Scientist: The target is a zinc-ribbon domain-containing protein from Bacillota: MICLNCGCKLDLGVKFCPHCGKETPLNNENNIGKITIVREKKMLGFAIPFDAYIDDTKLGTLSNNSSLTTRSTLSMHEIKLVSTEKDVIENIELSEDKKEVTITIIPKMGLIFAKPYIKEIKYN

The starting minibinder is: NLEDEEFTEDGLKKVKEYSKIIEEAVKNGDFEVAKKYLKSKGVPIVLLGDIVMYYILKKTGKPDKKLAKKIIKKLLQ

Predicted complex (target, then binder):
């Protein structure tokens, strides 16, 4: 995320720019949603890490039986899952009626290595 | 179905065992012992990528896809 006042790169979920002090869209309580990405426990692919990105900013790495959570704006977001195979890209939309989303992934067999597979997208 | 197999401690123990056999093959440059052992245990091809990548991540900390493919080729020859 880019600060609209100073142009510095912001970490996911910050309410105020640490460089210039201007508020981000996440400082508005009515514009706050939540994205959770859950990697289920599976024997296949257990050693293969999956990196998760939201809008081209890295959220973190999903190991076997783990999850990542961040706050986000109520808008369209691009989810990107990166592994040793081809990237998996999915768009989600958060709104006032659907402020939270849980994206459940499991490993599936790619050509040679396990790759992330989106099992379920559940809005609240 | 192997893709839906639950993670188990026994499964992890087997992966660690097979990883050690692969480590010895890499150290010695001799994959014949590893090939025979893995074949005798009926290790499914779908798990071979996991086993080899587990070894590589343990040794290097990085998912080196090229190295993994080389090792897998030697194991399947």
């Amino acid at each position: 995320m880019i600060c609209l006042n100073c142009g510095c790169k912001l970490d996911l979920g910050v309410k105020f720019c640490p460089h210039c002090g201007k508020e981000t869209p996440l400082n508005n309580e009515n514009n706050i949603g939540k994205i959770t990405i859950v990697r289920e426990k599976k024997m296949l692919g257990f050693a293969i890490p999956f990196d998760a990105y939201i809008d081209d900013t890295k959220l973190g790495t999903l190991s076997n039986n783990s999850s990542l959570t961040t706050r986000s704006t109520l808008s369209m977001h691009e989810i990107k899952l990166v592994s040793t195979e081809k990237d998996v890209i999915e768009n989600i939309e958060l709104s006032e009626d659907k402020k939270e989303v849980t994206i459940t992934i499991i490993p599936k067999m790619g050509l040679i290595f396990a790759k992330p597979y989106i099992k379920e997208i559940k809005y609240n | 179905n192997l893709e839906d197999e639950e993670f188990t401690e026994d499964g992890l123990k087997k992966v660690k065992e097979y990883s050690k056999i692969i480590e010895e093959a890499v150290k010695n440059g001799d994959f014949e012992v590893a090939k025979k052992y893995l074949k005798s245990k009926g290790v499914p091809i779908v798990l071979l990528g996991d086993i080899v990548m587990y070894y590589i991540l343990k040794k290097t900390g990085k998912p080196d896809k090229k190295l993994a493919k080389k090792i897998i080729k030697k194991l399947l020859q």

Colleague: All structures and outcomes here are computed predictions, untested by experiment.

Scientist: What happens with binder Glu3 to Asn, Glu5 to Pro and Leu12 to Pro?

Colleague: The variant comes out about level, so the start remains the incumbent. Position 3 loses target Met109, and proline at 5 gives up a backbone hydrogen bond with target Met43. Position 12 still touches target Phe46. The contacts don't explain why the losses cost so little.

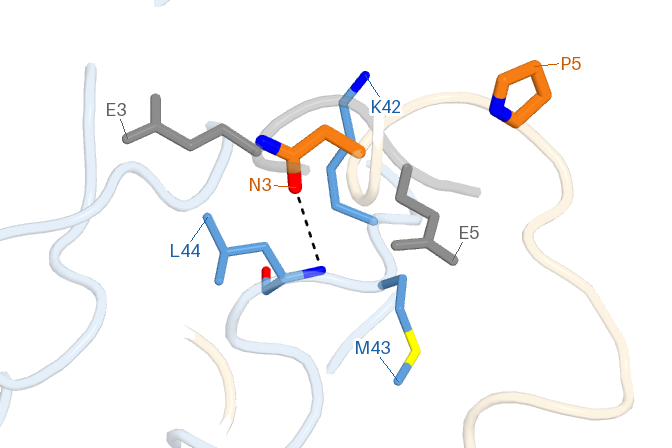
Binder Glu3 to Asn and Glu5 to Pro near target Lys42, Met43 and Leu44, with the old binder overlaid on the new pose, old side chains gray, new ones orange and target residues blue. Throughout, dashed lines are the polar contacts of just the one model drawn; the discussion ignores those that don't recur across predictions.

Scientist: And binder Leu12 to Val with Ile45 to Ala?

Colleague: That falls far behind in the prediction, with no reliable placement. Leu12 lay against target Phe46, while Ile45 had no consistent partner. Both side chains shrink, and either could be responsible.

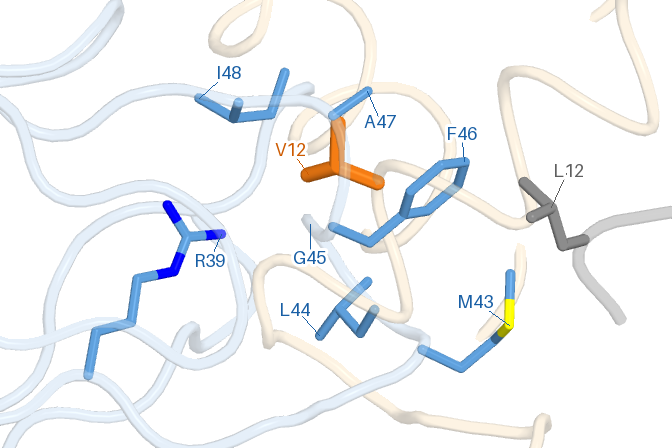
Binder Leu12 to Val, overlaid on the earlier pose, near target Met43 and Phe46.

Scientist: What about binder Glu3 to Asp, Met53 to Phe and Ile72 to Lys?

Colleague: It comes out behind, and its pose is uncertain. Glu3 touched target Leu44 and Met109, and both Met53 and Ile72 met target Phe113. A charged lysine may suit that ring poorly, but its effect isn't isolated.

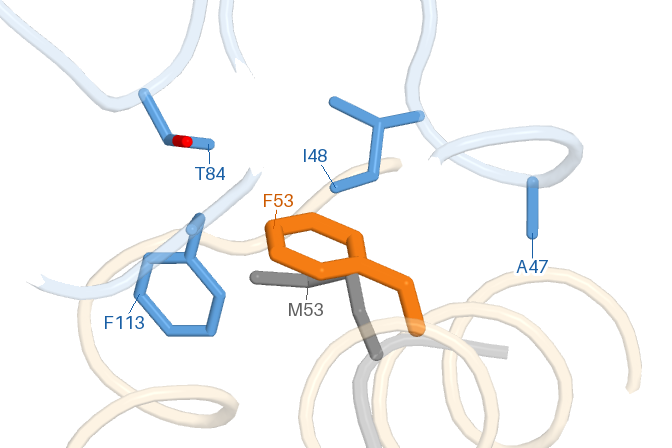
Binder Met53 to Phe near target Ile48 and Phe113.

Scientist: Suppose binder Met53 to Phe comes with Val46 to Phe.

Colleague: This pair comes out ahead and becomes the incumbent. The binder's new Phe46 rests on target Leu44 and Met109, which valine only grazed. Phe53 keeps target Ile48 and Phe113 and adds Ala47, Pro49 and Thr84. Binder Gly49 also gains a backbone hydrogen bond with target Ile112. The larger rings plausibly fill this nonpolar surface better, though neither earns separate credit.

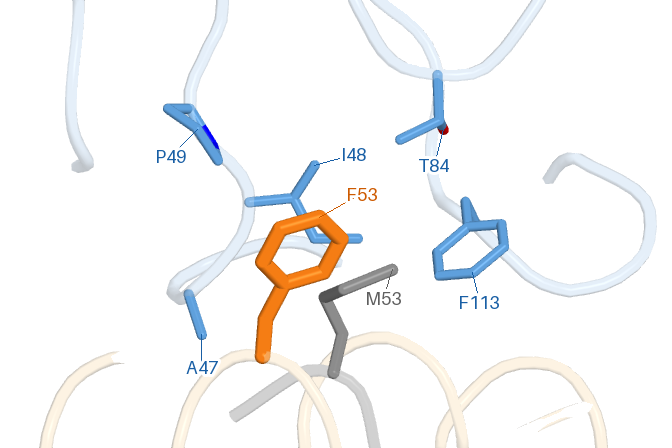
Binder Met53 to Phe among target Ala47, Ile48, Pro49, Thr84 and Phe113.

Scientist: How do binder Leu12 to Gln and Phe53 to Gln fare?

Colleague: Far behind the incumbent, without a dependable pose. Polar amides replace the leucine on target Phe46 and the ring by target Ile48 and Phe113, probably sacrificing hydrophobic packing.

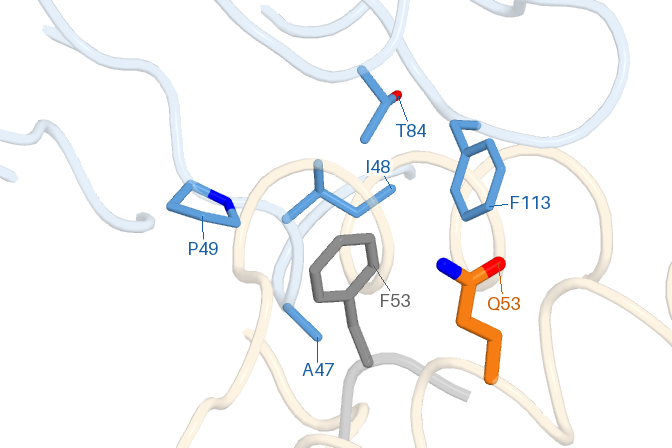
Binder Phe53 to Gln, overlaid on the earlier pose, near target Ile48, Pro49 and Phe113.

Scientist: And binder Asp4 to Leu, Glu5 to Arg and Phe46 to Ser?

Colleague: The prediction puts that behind. Position 4 had little contact to lose, and Arg5 keeps the backbone bond to target Met43. The small serine loses target Leu44, and the bond from binder Gly49 disappears, so removing the ring is a plausible cause.

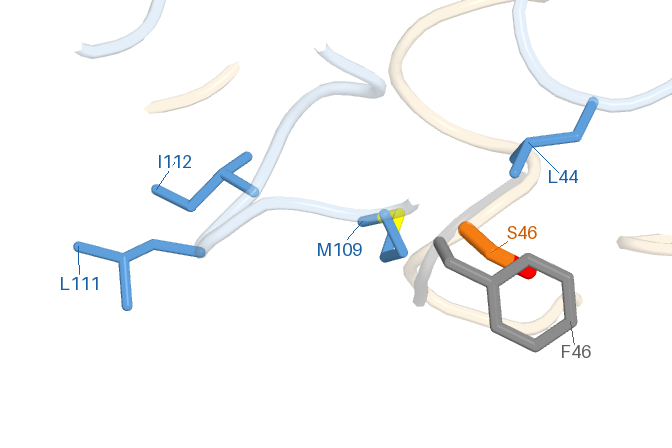
Binder Phe46 to Ser near target Leu44 and Met109.

Scientist: What does binder Gly49 to Met do alone?

Colleague: It lands far behind, and the binder can't be placed with confidence. Glycine's backbone bonded with target Ile112, a close approach that probably leaves no room for a long side chain.

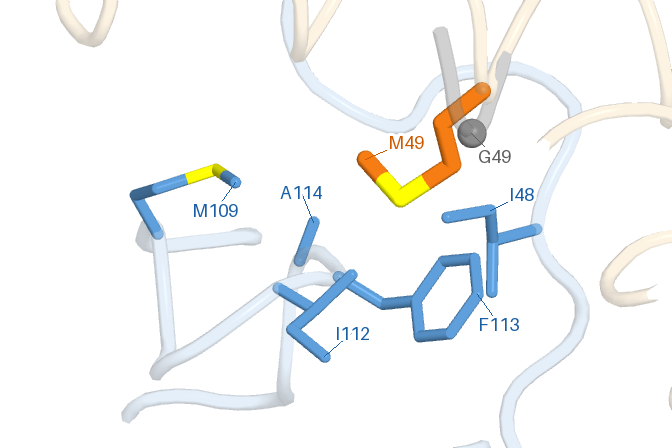
Binder Gly49 to Met near target Ile48, Ile112 and Phe113.

Scientist: And binder Lys65 to Ile?

Colleague: That comes out far ahead in the prediction and is the new incumbent. Lysine touched target Ser83 and Thr84 and hydrogen-bonded to the Ser83 backbone. Isoleucine gives up that bond and sits against target Pro49 and Thr84. A compact hydrophobic group seems to suit the proline ring better than a flexible, charged one.

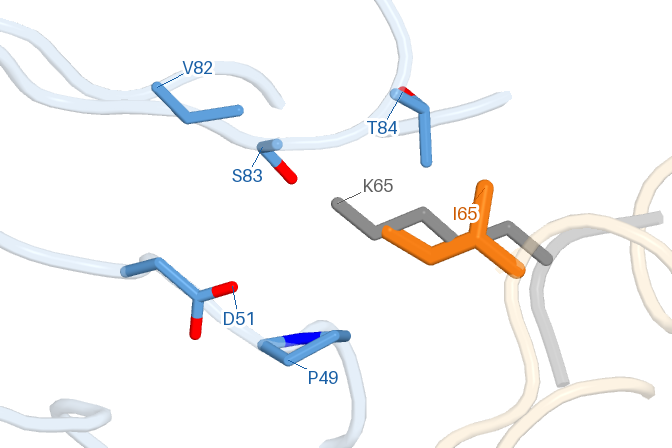
Binder Lys65 to Ile near target Pro49, Ser83 and Thr84.

Scientist: What about binder Phe7 to Leu with Leu12 to Val?

Colleague: The variant finishes far behind. Both positions still reach target Phe46, but position 7 loses target Lys42, and binder Ile45 and Gly49 lose target Ile112. The smaller side chains may change how the binder seats.

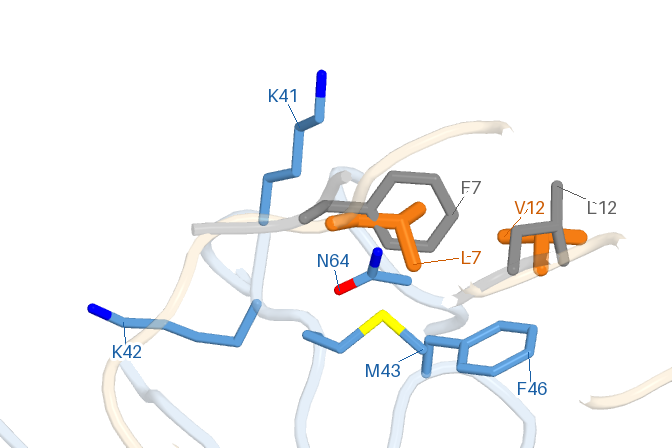
Binder Phe7 to Leu and Leu12 to Val near target Lys42, Met43 and Phe46.

Scientist: And binder Glu17 to Lys with Tyr54 to Trp?

Colleague: Far behind as well. Position 17 has no lasting target contact either way, and tryptophan meets target Phe46 as tyrosine did. Binder Phe7 loses target Lys41 and Lys42, perhaps because the bulkier ring shifts the fit.

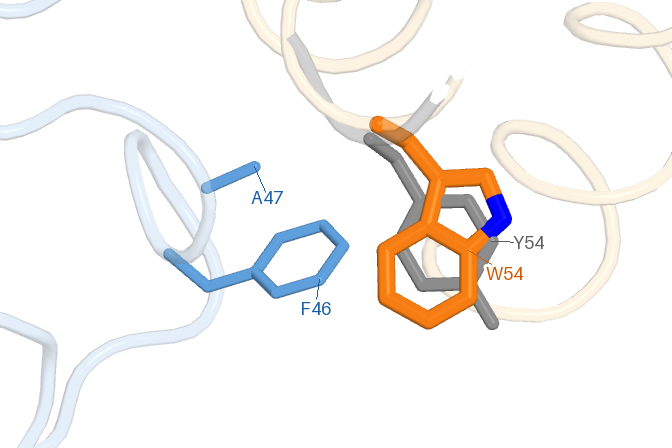
Binder Tyr54 to Trp beside target Phe46 and Ala47.

Scientist: How about binder Phe53 to Ile and Pro63 to Ser?

Colleague: They come out far behind. Serine adds a hydrogen bond to the backbone of target Ala47, but isoleucine misses target Pro49 and Thr84. Position 53 may need the ring's reach as well as its hydrophobicity.

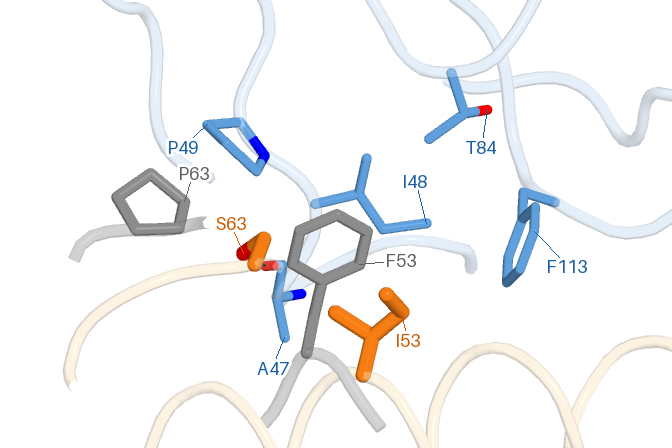
Binder Phe53 to Ile and Pro63 to Ser near target Ala47, Pro49 and Thr84.

Scientist: What does binder Tyr54 to Trp do by itself?

Colleague: It falls far behind, so this substitution is harmful without any change at 17. Contact with target Phe46 survives, but binder Glu3 loses its salt bridge to target Lys108, and binder Ile45 and Gly49 lose target Ile112. The extra bulk may disturb distant parts of the interface.

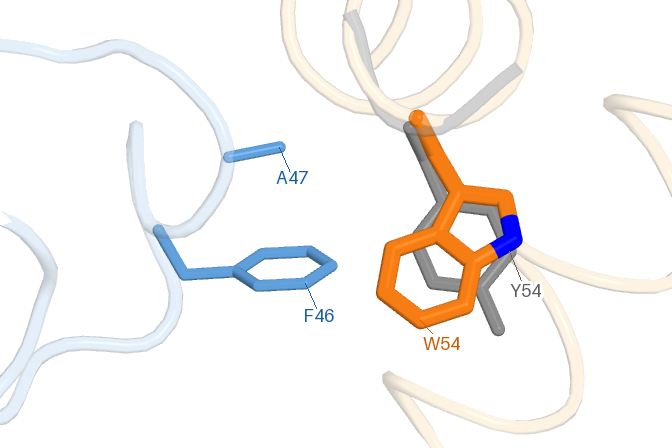
Binder Tyr54 to Trp with target Phe46 and Ala47.

Scientist: And binder Thr8 to Ser, Phe46 to Lys and Pro63 to Lys?

Colleague: The prediction places it far behind, despite a salt bridge from Lys63 to target Asp51. Position 8 still only brushes target Met43. Lys46 keeps target Met109, but binder Ile45 and Gly49 again lose target Ile112. Charge may be unwelcome on that nonpolar stretch.

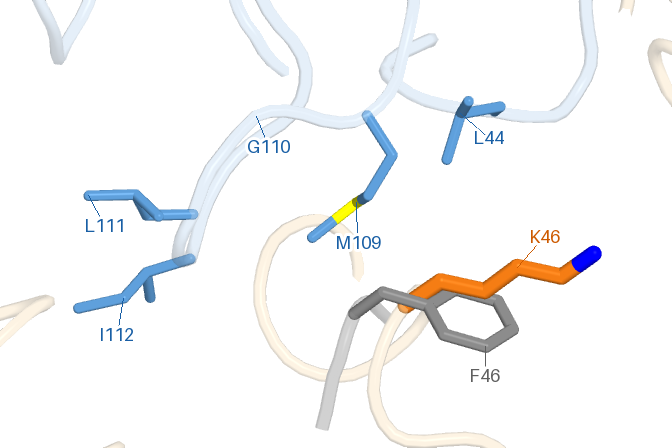
Binder Phe46 to Lys near target Leu44, Met109 and Ile112.

Scientist: What about binder Asp50 to His with Ile65 to Trp?

Colleague: That ends up far behind. Aspartate hydrogen-bonded to the backbone of target Gly45, Phe46 and Ala47, whereas histidine keeps only the Gly45 bond. Tryptophan adds contact with target Asp51 and Ser83. A carboxylate probably suits the loop's backbone amides better, though crowding at 65 could contribute.

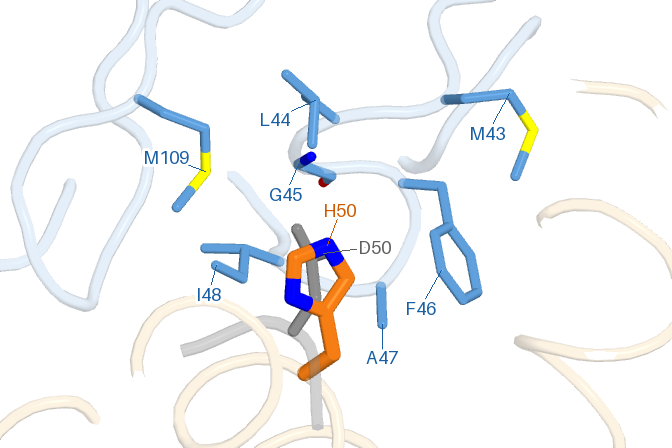
Binder Asp50 to His near target Gly45, Phe46 and Ala47.

Scientist: And binder Ile45 to Asn?

Colleague: Far behind the incumbent. Isoleucine leaned on target Ile112, asparagine finds no stable partner, and the bond from binder Gly49 goes too. A polar amide seems a poor neighbour for this hydrophobic loop.

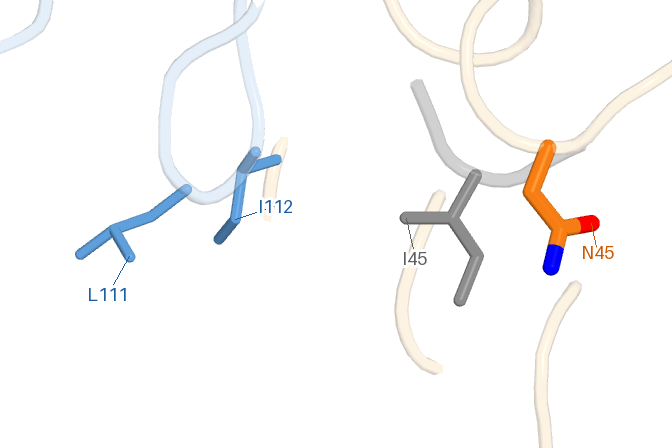
Binder Ile45 to Asn near target Leu111 and Ile112.

Scientist: What happens with binder Phe7 to Leu, Gly11 to Glu and Ile45 to Ala?

Colleague: The variant comes out ahead and becomes the incumbent. Leu7 keeps target Met43 and trades Lys41, Lys42 and Phe46 for Leu44. Glu11 has no regular contact, and Ala45 only skims target Leu111 and Ile112, so bulk at 45 isn't essential here. Binder Leu2 now meets target Lys108, and binder Glu5 bonds to the backbone of target Met109. A repositioned N-terminal loop may explain the gain, but no single substitution can claim it.

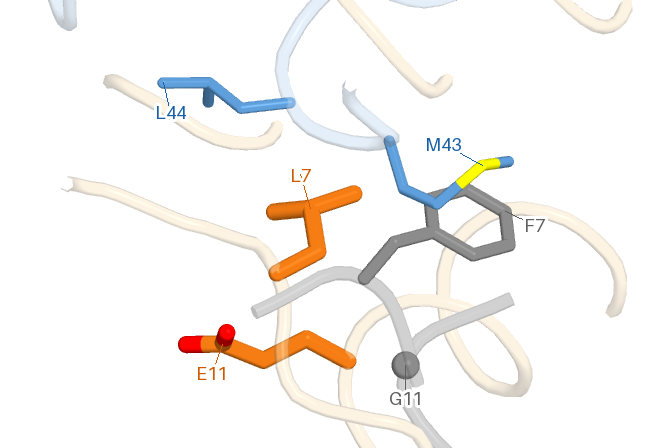
Binder Phe7 to Leu and Gly11 to Glu near target Met43 and Leu44, with the old binder overlaid on the new pose.

Scientist: Which design is best overall?

Colleague: That one, far ahead of the start and with a confidently predicted interface. It carries Phe7 to Leu, Gly11 to Glu, Ile45 to Ala, Val46 to Phe, Met53 to Phe and Lys65 to Ile: NLEDEELTEDELKKVKEYSKIIEEAVKNGDFEVAKKYLKSKGVPAFLLGDIVFYYILKKTGKPDIKLAKKIIKKLLQ

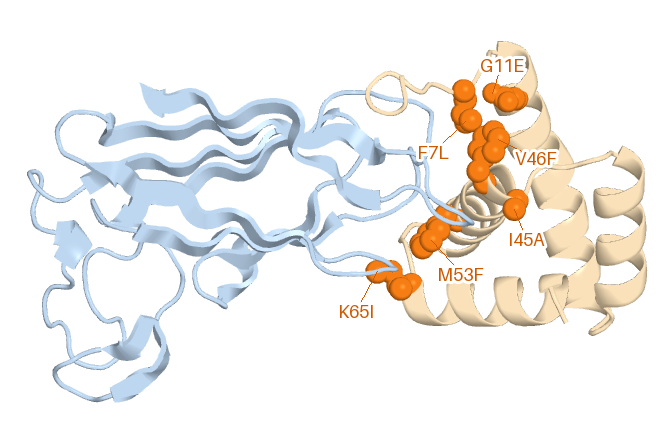
The whole final complex, with the target pale blue, the binder pale orange and side chains that differ from the start as orange spheres.

Scientist: So what does this target want from a binder?

Colleague: The predictions favor well-fitted hydrophobic side chains against its loops: binder Phe46 on target Leu44 and Met109, binder Phe53 among target Ile48, Pro49 and Phe113, and, most clearly, binder Ile65 on target Pro49 and Thr84. They favor keeping binder Gly49 and Asp50 for hydrogen bonds to the target's backbone, and binder Leu12 and Tyr54 against target Phe46.

On the binder, they disfavor methionine at 49, tryptophan at 54 and asparagine at 45, where alanine can serve. Less certainly, because those substitutions came in groups, they disfavor polar residues at 46, 53 and 72, and valine or glutamine at 12. An added hydrogen bond or salt bridge doesn't rescue the variants that give up the rings at 46 or 53.